# Tuning a minibinder against a VapC family toxin

The target was a VapC family toxin from a type II toxin-antitoxin system of unclassified Lacihabitans, and the starting design was an 88-residue minibinder.

Target sequence: MATKIFLDTNIVLDLLDNQRQCHSEAVLLFDLIDNGEVLAYISESVVTTTDYILQKLLSKSFRVEFFKEISKKIQILSCNNLILDRAIILELEDLEDAILYQMAIENKIDYFISNDKKLLASGLKVLTIVQAADYLEIIKKPK

Starting design: MKEKVEEVIEEAEKREDEKPDKKDKDPDNDFTMKKYKKILMYDDADYTAEEVIEAIYDVLASKTVNKFMRRVYIRFLIKLLRAAAKRQ

All structures here were modelled, and every effect on binding is a prediction drawn from them, not a measurement.

The binder's fourth helix laid F68, M69, V72, Y73 and F76 against a largely hydrophobic target surface that included L15, L16, F30, F62 and F66. Along its edge, binder R71, R75 and K79 formed salt bridges with the target's acidic residues. Nearby, binder L40, M41 and D43 held the target's stretch from L57 to S61.

Each trial mutated the parent, meaning the best binder so far, and was compared with it.

## Trial 1: L40E

L40, in the binder's second helix, rested against target F62 and hydrogen-bonded through its backbone to target S59. L40E produced weaker predicted binding. The glutamate kept those backbone bonds and touched target L58 and F62, so the likely cost was placing a charge among greasy side chains.

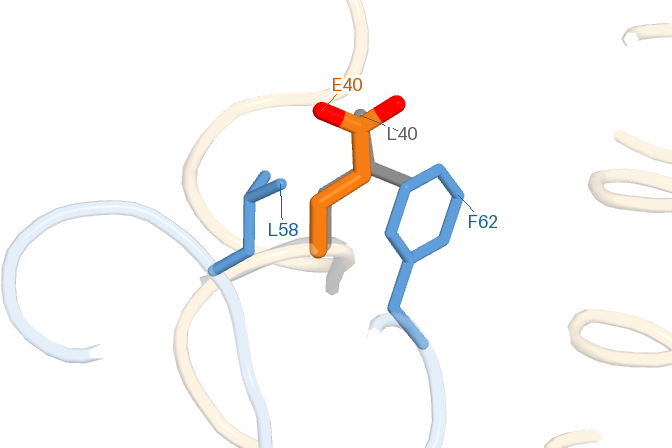
L40E beside target L58 and F62, with the old side chain gray, the new one orange and target residues blue. Here and below, any dashes link polar atoms that lie close in one sampled model; the text goes by what most predictions agree on, which may be fewer bonds.

## Trial 2: K67R

K67, in the fourth helix, only grazed target D31 and D34. K67R left the modelled complex about as stable as before. The arginine made a salt bridge to target D34 and a hydrogen bond to target N35, but such peripheral bonds may do little more than replace bonds to water.

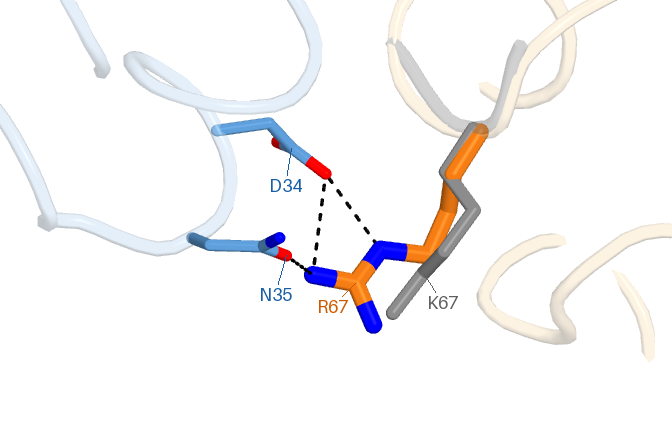
K67R with target D34 and N35.

## Trial 3: Y73F

Binder Y73 leaned on target F62. When Y73F removed its hydroxyl, predicted affinity held. Phenylalanine made the same contact, suggesting that the hydroxyl was dispensable.

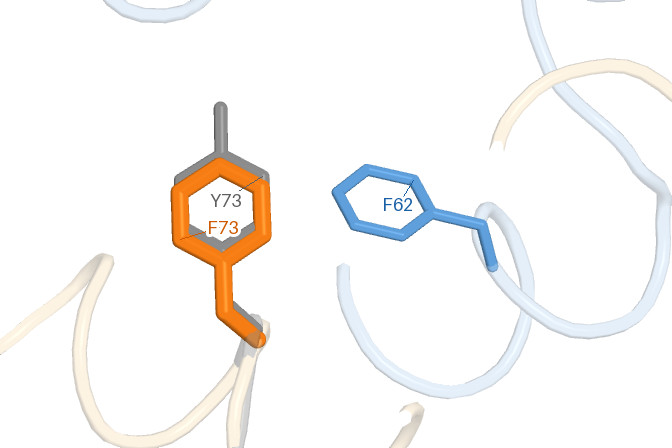
Y73F with target F62.

## Trial 4: Y73K

The same tyrosine, lying against target F62, became lysine. For Y73K, computed binding was lower. Lysine still reached F62, but binder N66 lost its hydrogen bonds to target V27 and D31. A flexible, charged chain was probably a poor substitute for the ring that tyrosine and phenylalanine share.

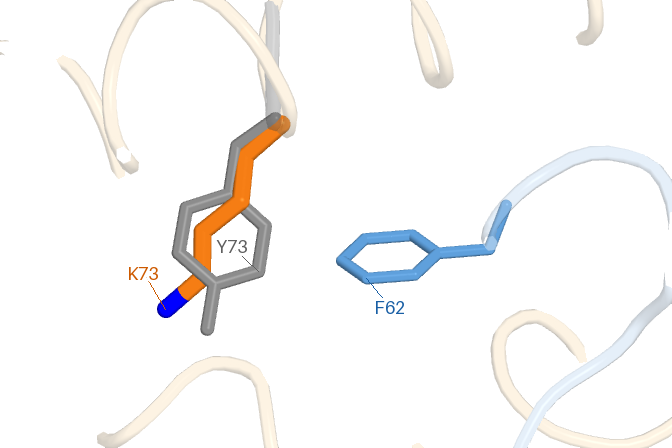
Y73K with target F62.

## Trial 5: T32D and L40F

Binder T32, in a loop, skimmed target N18, while L40 touched target F62 and bonded to S59. Set against the parent, the double variant was predicted to bind better, and it became the new parent.

D32 hydrogen-bonded to target N18, and F40 kept the leucine's contacts. Binder M33 also reached target F62, and binder K34 paired with target D17. Either the added polar bonds or an aromatic neighbor for F62 could have helped, and neither mutation can take the credit alone.

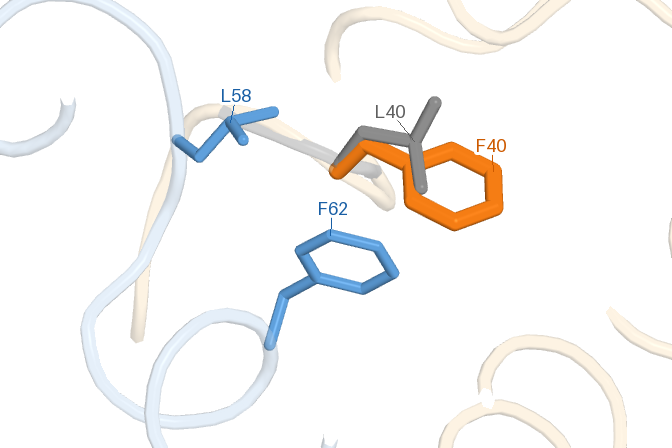
L40F with target L58 and F62.

## Trial 6: K25Y and N66I

Both positions lay in binder loops. K25 had no lasting contact with the target, whereas N66 touched and hydrogen-bonded to target V27 and D31. Once both mutations were introduced, the binder was predicted to be neither tighter nor weaker, so the parent stayed.

Y25 also made no lasting contact. I66 gave up the hydrogen bonds and nestled against target V27, F30 and D31, perhaps an even trade of polar for hydrophobic contact.

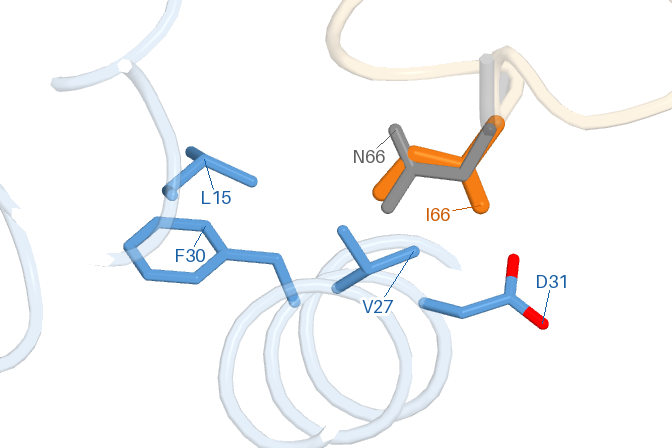
N66I with target L15, V27, F30 and D31.

## Trial 7: M41T

M41, in the second helix, touched target L57 and made a backbone hydrogen bond with target S59. M41T produced essentially unaltered binding in the model. Threonine kept the S59 bond and hydrogen-bonded to the backbone of L57, which may have offset the loss of methionine's bulk.

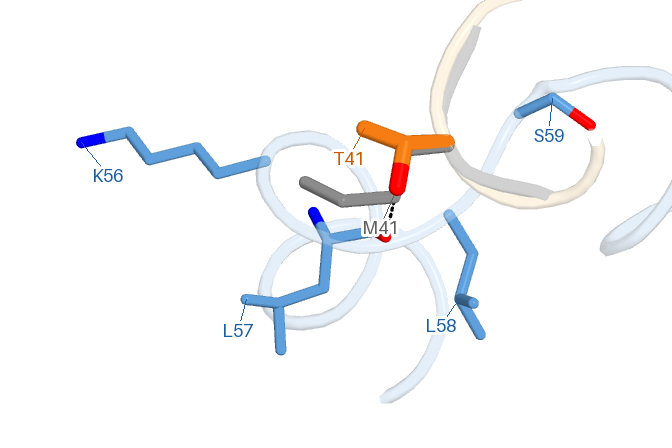
M41T with target K56, L57, L58 and S59.

## Trial 8: K22L

K22 sat in a binder loop without a persistent target partner. K22L left the computed stability of the complex about the same. Leucine found no partner either, and binder N66 lost touch with target D31 at no evident cost.

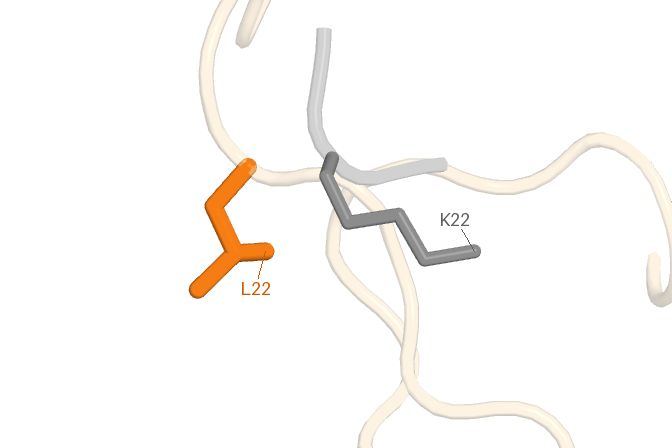
K22L, with the old binder overlaid on the new pose and no target residue near enough to draw.

## Trial 9: N66I

This time N66, with its hydrogen bonds to target V27 and D31, was mutated alone. With N66I in the binder, predicted affinity held. Isoleucine again met target V27, F30 and D31, supporting the idea that this spot accepts either polar bonding or hydrophobic contact.

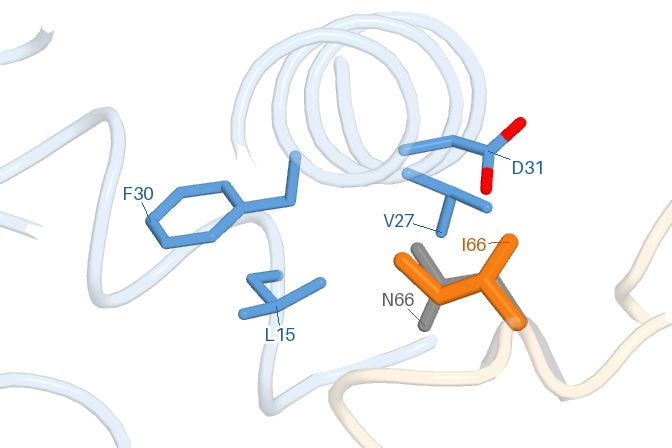
N66I with target L15, V27, F30 and D31.

## Trial 10: M33R

M33, in a binder loop, lay against target L58 and F62. For M33R, computed binding was steady. Arginine kept L58, let go of F62 and hydrogen-bonded to the backbone of target L16, while binder D32 lost its bond to target N18. Gains and losses plausibly cancelled.

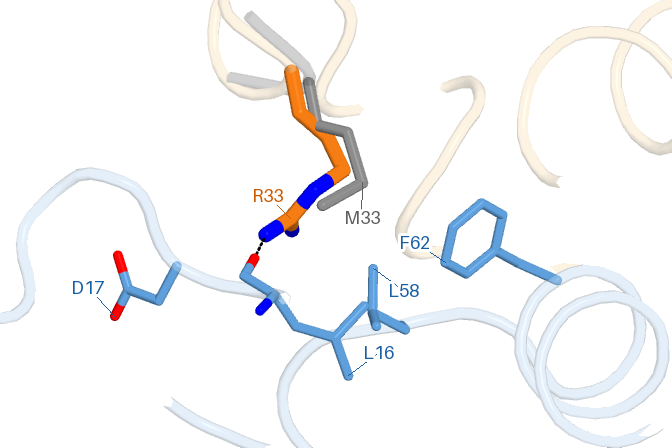
M33R with target L16, D17, L58 and F62.

## Trial 11: K22L and M41T

Binder K22 had no regular partner, and M41 contacted target L57 and S59. The combined variant's predicted binding was indistinguishable from the parent's, and neither mutation was kept. L22 merely brushed target V27 and L28, and T41 retained only the backbone bond to S59. The result matched that of each mutation alone.

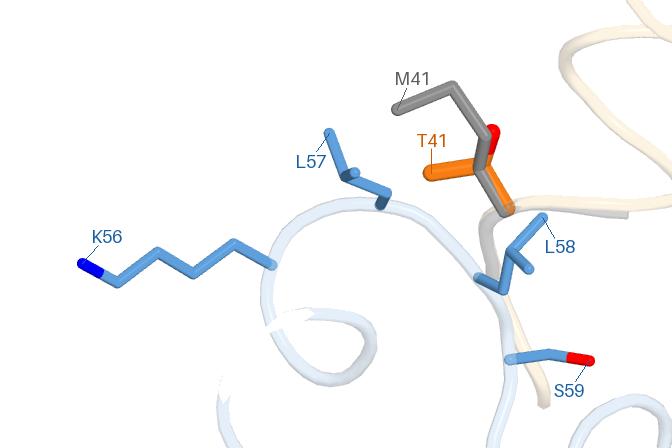
M41T with target K56, L57, L58 and S59.

## Trial 12: K25Y

K25, the loop lysine with no lasting target contact, was now mutated alone. Once K25Y was introduced, the design became a tighter binder in the model and took over as parent.

The contacts did not explain this: Y25 had no stable partner, and the salt bridge from binder K34 to target D17 disappeared. An effect on the loop's shape is possible, although the same mutation had brought no gain alongside N66I.

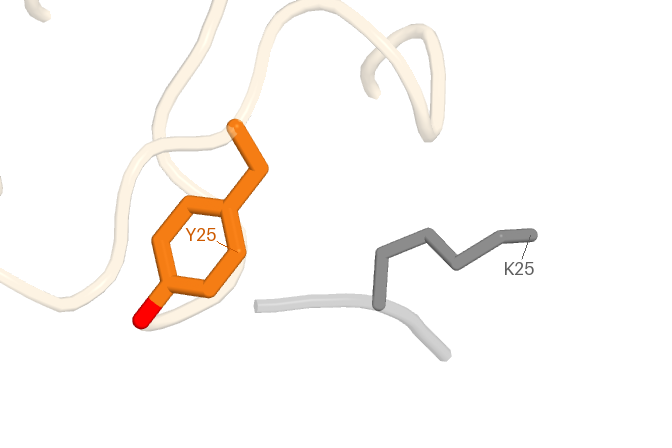
K25Y, with the old binder overlaid on the new pose and no target residue near enough to draw.

## Trial 13: M41G and R71E

In this parent, M41 only grazed target L57, L58 and S59. R71, in the fourth helix, formed salt bridges with target D34 and E69, though it sat near the positive target K73. Together, M41G and R71E produced weaker predicted binding.

G41 remained marginal. E71 paired with target K73 but faced the like charges of D34 and E69. That repulsion is a plausible cause, but glycine can also loosen a helix, and the two were not tested separately.

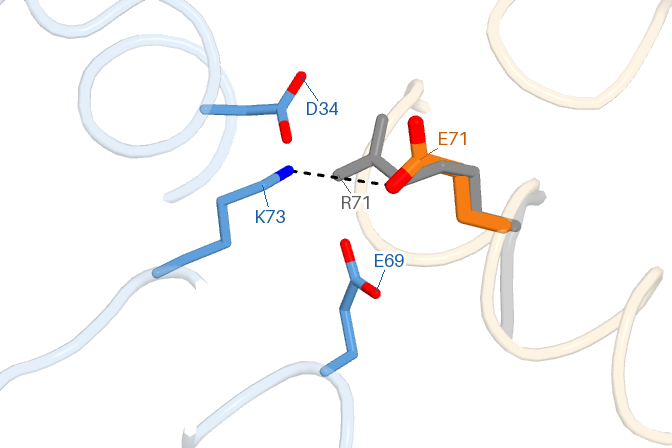
R71E with target D34, E69 and K73.

## Trial 14: K79Y

K79, farther along the fourth helix, formed a salt bridge with target E65 and lay near target K68. K79Y destabilized the modelled complex. Tyrosine settled against target S61, and binder Y25 picked up target H23 and S24, but these contacts apparently could not replace the lost charge pair.

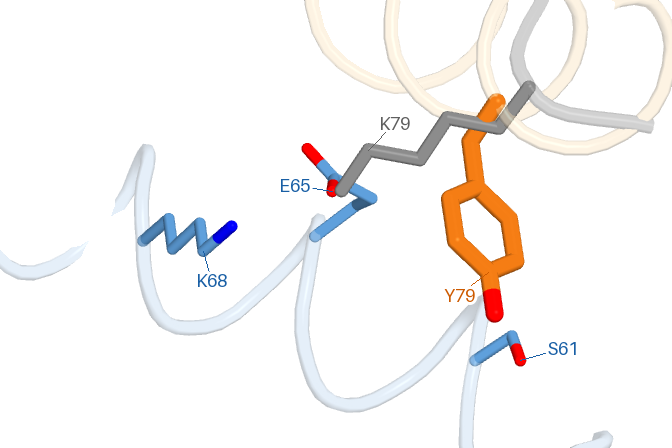
K79Y with target S61, E65 and K68.

## Trial 15: K22L and M41T

This pair was tried again on the parent carrying Y25, where K22 had no fixed partner and M41 lightly touched target L57 to S59. When both mutations went in, predicted affinity fell.

L22 remained unengaged, T41 made a backbone bond with target S59, and binder N66 lost target D31. Much the same had happened without penalty in trial 11, so the contacts offer no clear explanation. A mutation's effect may depend on its parent.

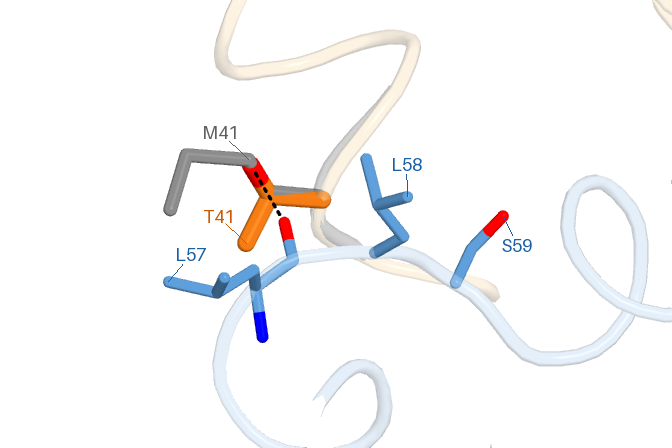
M41T with target L57, L58 and S59.

## Trial 16: F40S

Binder F40 rested against target F62 and made a backbone bond with target S59. For F40S, computed binding was lower. Serine preserved the backbone bonding but no longer reached F62. Together with L40E, this suggested that the position needs a sizeable hydrophobic side chain.

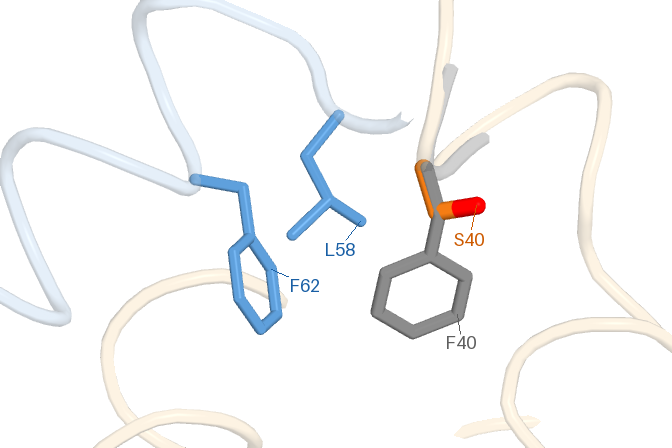
F40S with target L58 and F62.

## The final design

The best design came from trial 12 and carried K25Y, T32D and L40F. It was predicted to bind better than the starting design, and its interface was modelled with confidence.

Final design: MKEKVEEVIEEAEKREDEKPDKKDYDPDNDFDMKKYKKIFMYDDADYTAEEVIEAIYDVLASKTVNKFMRRVYIRFLIKLLRAAAKRQ

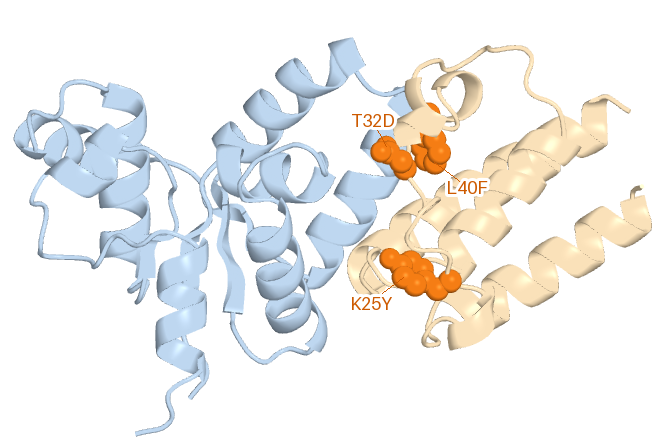
The whole final complex, with the target pale blue, the binder pale orange and side chains that differ from the start as orange spheres.

## What this target wants from a binder

The predictions favor hydrophobic cover around target F62, with phenylalanine or leucine at binder position 40 and an aromatic ring at 73. Binder F68, M69, V72 and F76 completed the hydrophobic core, though they were never mutated. Backbone bonding from position 40 to target S59 persisted throughout, but was apparently not enough by itself.

Around that core, the predictions favor positive side chains facing target D34, E65 and E69, as binder R71, R75 and K79 did. The evidence was most direct for K79. They also favor Y25, for unclear reasons, and D32 as introduced with F40. Binder positions 33, 66 and 67 tolerated the alternatives tried, while changes at 22 and 41 brought no gain.

The models argue against glutamate or serine at binder position 40, lysine at 73, giving up the salt bridge at 79 and, less certainly, a negative charge at 71.